Interviewer: How does a small protein grip a hydrophobic patch that has glycines and serines running through it and charged side chains around its rim? That is the problem posed by the anti-sigma F factor antagonist from Carboxydothermus.

The target sequence is: MEKEVKNKVLFVRITGEVDLKEADRLRREVDEIIENYPVKDIVFNLKNVDFIDSSGLGVILGRFKKIRSLGGRVYLASTNEKIKKILELSGFFRIMKGISREEEVWEEKAYEA

The starting minibinder is: SSEMRDDLRALLEFLAERFGVSSLADQSPDELREIAARIMGGFFEPRPEEEELIEEVIEDIRA

Folding the sequences together gives this model.
């Protein structure tokens, strides 16, 4: 898992499975950054994610609620067809913005600014 | 951990609302297990450690 903060956007780049262990690590590390850095928005880059379970979905939703309370948005980037279907069926795209590449967040913020 | 339980509870509530379940607190433990299995099982198969955490969430909802 790679993390980068740029211009108040936290990029979280995940590889492999977002299972109970990875979800717990994600929760701790993302929350620490939100608490210690000026973060308004999150981009979850899912390009290399091939599995996500209820723990993974729960952590993403939990971070969405924290970011929403700060007035920010959550973006879900580069999902494959399997992960995209899970996110669609769960209703995550109704509250989080799907983008094709993480760099598109800058276009989204420029439009909304 | 309690934070992981909070996240899973929020997920269960989010999914239940999407599928028309009006209140989790009004459901019996068996009904909550059925709802969790139907909703979460429809997307993926729970692993043993997730099942234990789901049971803890059910107990928290009923508390």

Designer: Every structure here, and every gain, loss or tie, is a computed estimate rather than a measurement. The binder's first helix lies across the patch, with a loop and the third helix near target D53. Each mutant is compared with the reference, the best design so far.

Interviewer: Does the I39Y, E50L mutant bind more tightly than the starting design?

Designer: Yes, it is predicted to, and it becomes the reference. Binder E50, in the third helix, hydrogen-bonds to target S54 and S55 but puts a negative charge beside D53. Leucine gives up those bonds and still packs on D53, so relief of repulsion may help. Loop position 39 has no steady contact either way, though neither change is tested alone.

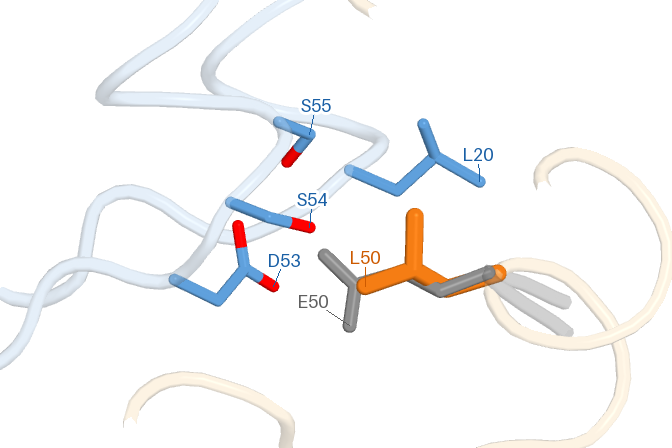
E50L beside target D53, S54 and S55, with the old side chain gray, the new one orange and target residues blue. Only one of the repeated predictions is pictured each time, with dashes for its possible hydrogen bonds; the text follows the consensus of the predictions, so the two can differ.

Interviewer: Does L15W, in the first helix, weaken the hold?

Designer: No, the predicted hold is about the same. Leucine packs against target S90, whereas tryptophan hydrogen-bonds to its backbone. The trade appears even, and L15 stays.

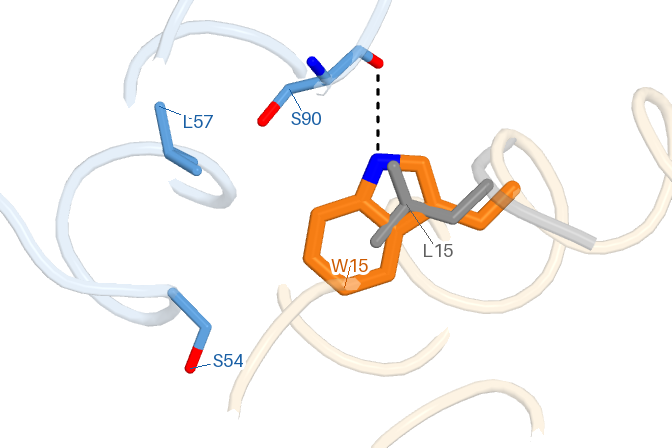
L15W with target S54, L57 and S90.

Interviewer: What do R5E, P29D, E45D and L50D together do to complex formation?

Designer: It is predicted to be strongly disfavoured. Binder positions 5 and 29 make no steady contact, and D45 packs on target F51. D50 brings negative charge back beside target D53, a plausible culprit among the four changes.

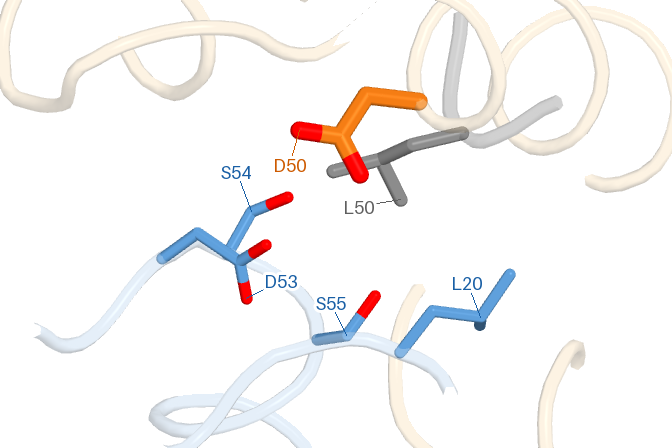
L50D with target L20, D53, S54 and S55.

Interviewer: Is binding tighter with E3G and R18Q?

Designer: Yes, in the prediction, and both carry forward. In the first helix, E3 packs on target R27, which glycine only grazes. Binder R18 hydrogen-bonds to the backbone of target L89 but sits near the positive R94. Neutral glutamine touches that region lightly, and shedding the repulsion may outweigh the lost bond.

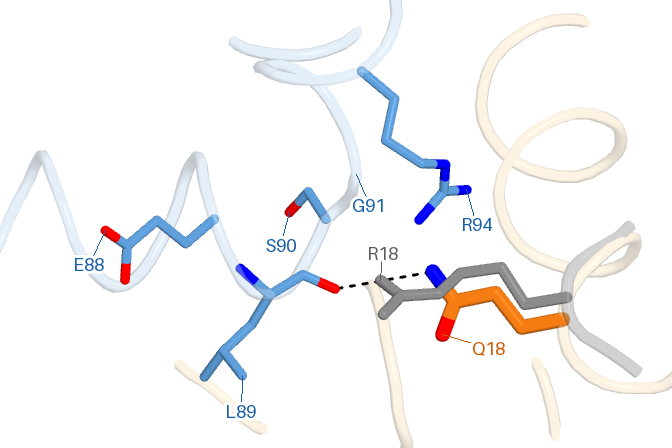
R18Q with target L89, S90, G91 and R94.

Interviewer: Does M4A loosen the grip?

Designer: No, the modelled grip is essentially unchanged, so the reference stands. Methionine in the first helix packs on target A23, D24, R27, S55 and V59, while alanine just brushes D24 and R27. Binder D7 gains a salt bridge to R27, which may compensate.

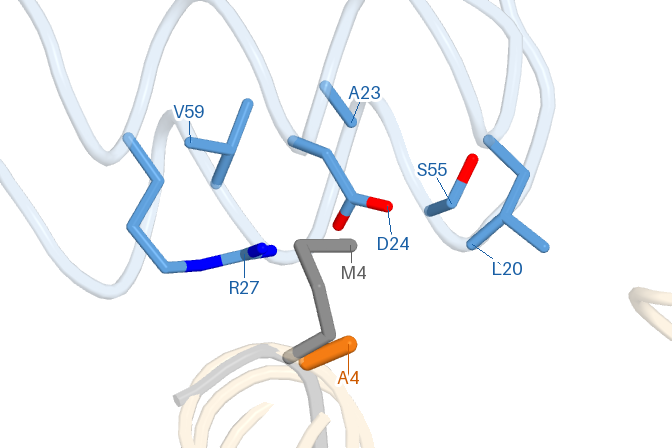
M4A with target A23, D24, R27, S55 and V59.

Interviewer: How does complex formation fare with D7Q and F43Y?

Designer: It is predicted to suffer greatly. In the reference, first-helix D7 packs on target G58 and forms a salt bridge with R63, while loop residue F43 packs on target I86 and L89. The mutant has no reliable pose, so its contacts cannot tell us which change matters.

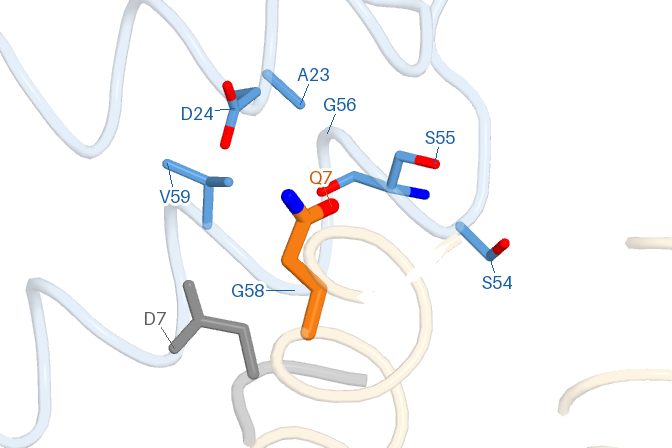
D7Q with target D24, S54, S55, G58 and V59.

Interviewer: Do L11K, R47D, E49D and L53F give tighter binding?

Designer: No, predicted binding is far weaker, and the placement is uncertain. Binder L11 sits among target S54, L57, G58, L61 and F92, where burying a lysine should be costly. R47D reverses a loop charge that pairs with target E17 and D19. Binder E49 and L53 lie by target L20. The blame could be shared.

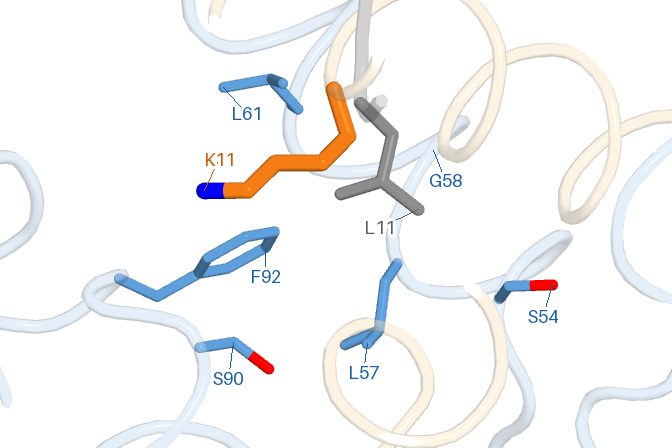
L11K, laid onto the earlier design's pose, with target L57, G58, L61 and F92.

Interviewer: Do M4A, L8M, Q27V and F44S reduce the hold?

Designer: No, the computed hold is firmer, and all four enter the reference. M8 packs on target S54 as leucine did, and binder position 27 has no steady contact. A4 again sheds packing as D7 pairs with target R27. F44S removes loop contacts with target F51, I52, D53 and I86, while binder Y39 now packs on L57 and I86. The loop may settle better, but no one change can be credited.

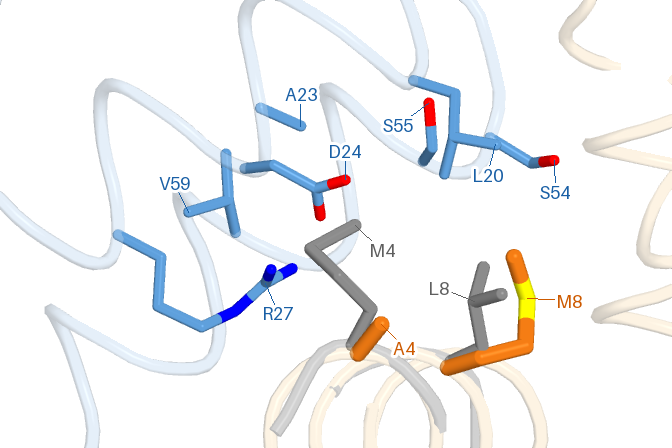
M4A and L8M with target D24, R27, S54 and S55.

Interviewer: What is expected of complex formation with D7A and Q18M?

Designer: It should be strongly disfavoured, and no convincing pose emerges. Alanine cannot make D7's salt bridges to target R27 and R63. Methionine's side chain lacks the amide of Q18, a residue that now hydrogen-bonds to the backbone of target S90. Either loss could contribute.

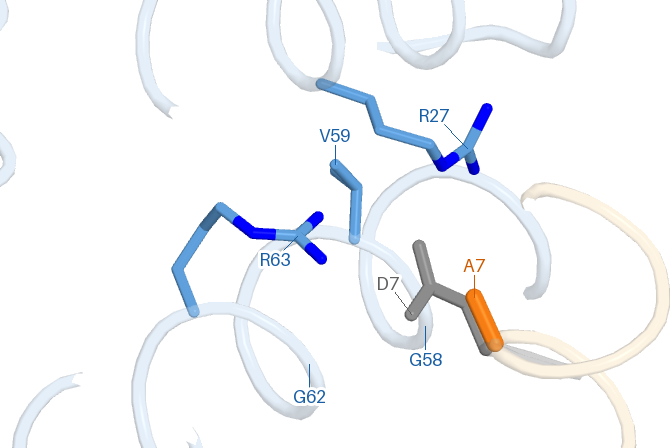
D7A, laid onto the earlier design's pose, with target R27, G58 and R63.

Interviewer: Does D7Q alone bind more tightly?

Designer: No, far less tightly by prediction, again without a trustworthy pose. Glutamine is polar but uncharged, so it cannot form salt bridges with the two target arginines. This isolates position 7 and suggests that its negative charge matters, consistent with both earlier mutants that remove it.

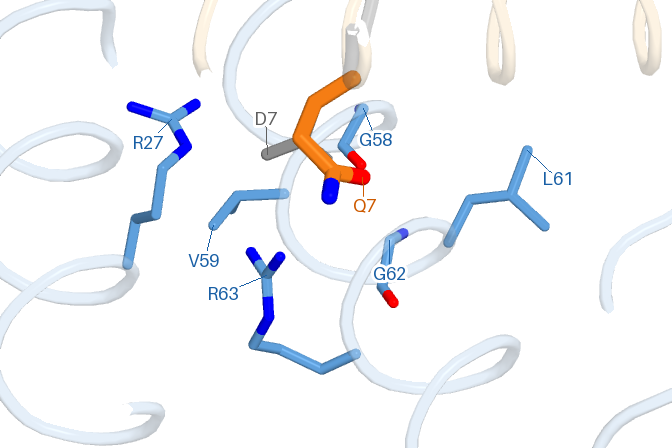
D7Q, laid onto the earlier design's pose, with target R27, G58 and R63.

Interviewer: Is the hold reduced by F14N and M40Y?

Designer: Yes, the predicted hold is reduced. From the first helix, F14 covers target L61, G91, F92, R94 and I95. Asparagine keeps only L61 and adds a hydrogen bond to the S90 backbone, probably a poor exchange on so hydrophobic a surface. Loop position 40 makes only glancing contact with either side chain.

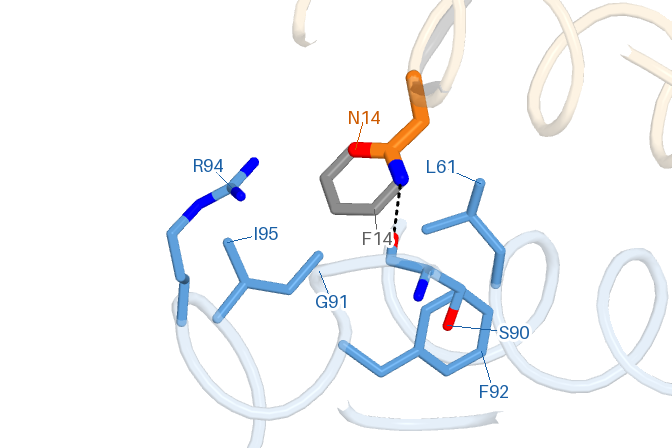
F14N with target L61, S90, F92 and I95.

Interviewer: How do E49M and L50G affect complex formation?

Designer: They are predicted to disfavour it heavily. Position 49 loses a faint contact with target L20. Glycine gives up leucine's packing on target D53 and S55, and may also destabilize the third helix. Binder Y39 loses its packing on target L57 and I86 too.

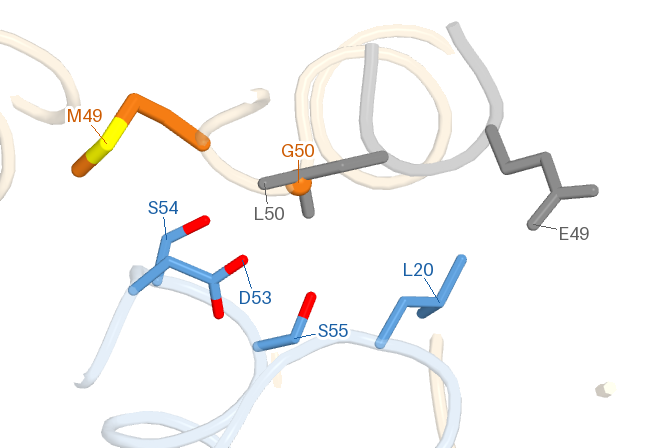
L50G and E49M with target L20, D53, S54 and S55.

Interviewer: Is the F14L, L50M mutant a tighter binder?

Designer: No, it is modelled as much weaker. L14 keeps target L61, F92 and I95 but misses G91 and R94. M50 packs on target L20 and S55, leaving D53. Both stay hydrophobic, so shape may matter, though their effects cannot be separated.

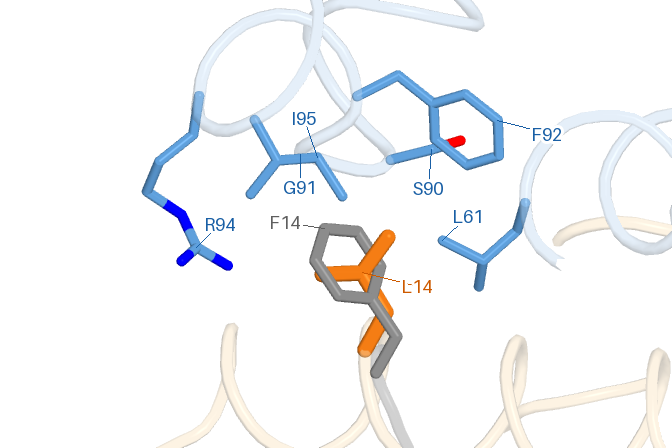
F14L with target L61, G91, F92, R94 and I95.

Interviewer: Do G41M and L50V weaken the hold?

Designer: No, it is expected to stay about level, and neither is kept. Loop position 41 loses its faint contacts, and valine only skims target L20, D53, S54 and S55. Binder Y39 loses contacts, while R47 regains a salt bridge to target D19, perhaps offsetting the losses.

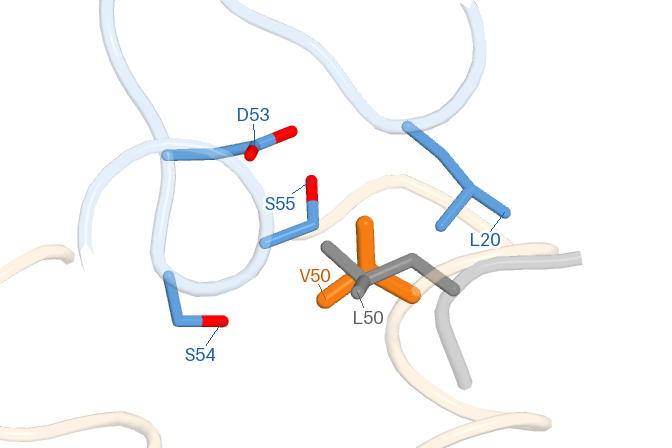
L50V with target L20, D53, S54 and S55.

Interviewer: What does L50F do to complex formation?

Designer: It is predicted to be strongly disfavoured. Phenylalanine packs on target D53 and S55 just as leucine does, and binder Y39 loses target I86. The ring may be too bulky, but the contacts do not really explain so large a drop.

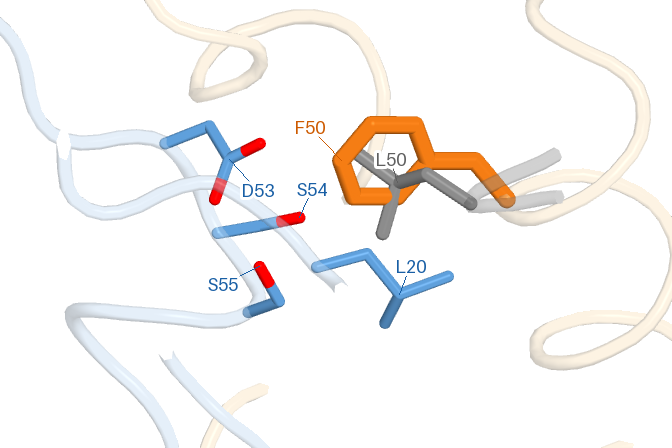
L50F with target L20, D53, S54 and S55.

Interviewer: Does P46I bind more tightly?

Designer: Yes, predicted binding is tighter, and the change is kept. Neither side chain at this loop position steadily touches the target. However, binder M40 now packs on target D53 and S54, and R47 pairs with target D19. Removing proline's backbone constraint may let the loop position its neighbours better.

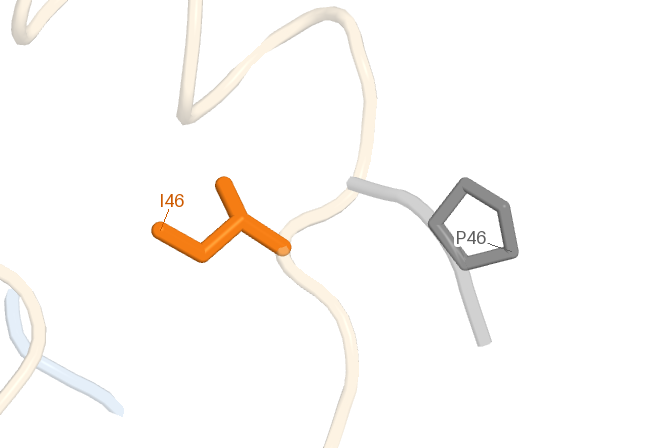
P46I, with the old binder laid onto the new pose and no target residue close enough to draw.

Interviewer: Which design comes out best overall?

Designer: That last mutant, which carries E3G, M4A, L8M, R18Q, Q27V, I39Y, F44S, P46I and E50L. It is predicted to bind far better than the start, with a confidently modelled interface.

Its sequence is: SSGARDDMRALLEFLAEQFGVSSLADVSPDELREIAARYMGGFSEIRPELEELIEEVIEDIRA

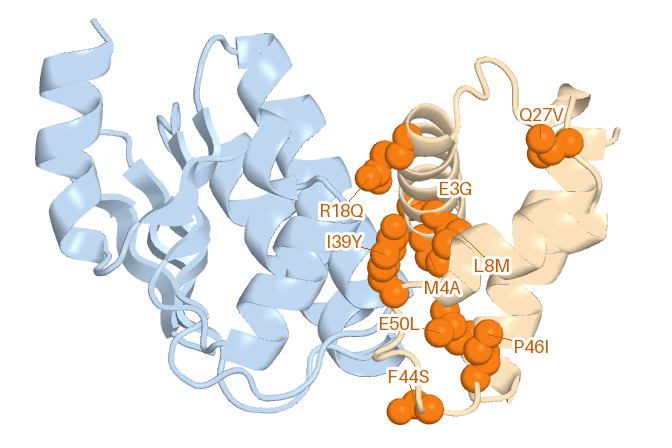
The final complex, with the target pale blue, the binder pale orange and side chains that differ from the start as orange spheres.

Interviewer: So what does this target want from a binder?

Designer: The predictions favour a first helix with aspartate at 7, between target R27 and R63, and hydrophobic L11 and F14 covering the patch around target L61 and F92. Binder M8 and L15 pack alongside, and neutral Q18 hydrogen-bonds to the target backbone near R94. In the loop, Y39 and M40 add packing, R47 pairs with target D19, and isoleucine is preferred to proline at 46. Position 50 appears to suit a compact aliphatic side chain such as leucine, or possibly valine.

The clearest things to avoid are losing the charge at 7 and placing phenylalanine at 50. Mutants with several changes also argue, less directly, against a charge at 11, a smaller side chain at 14, and an acid, glycine or methionine at 50.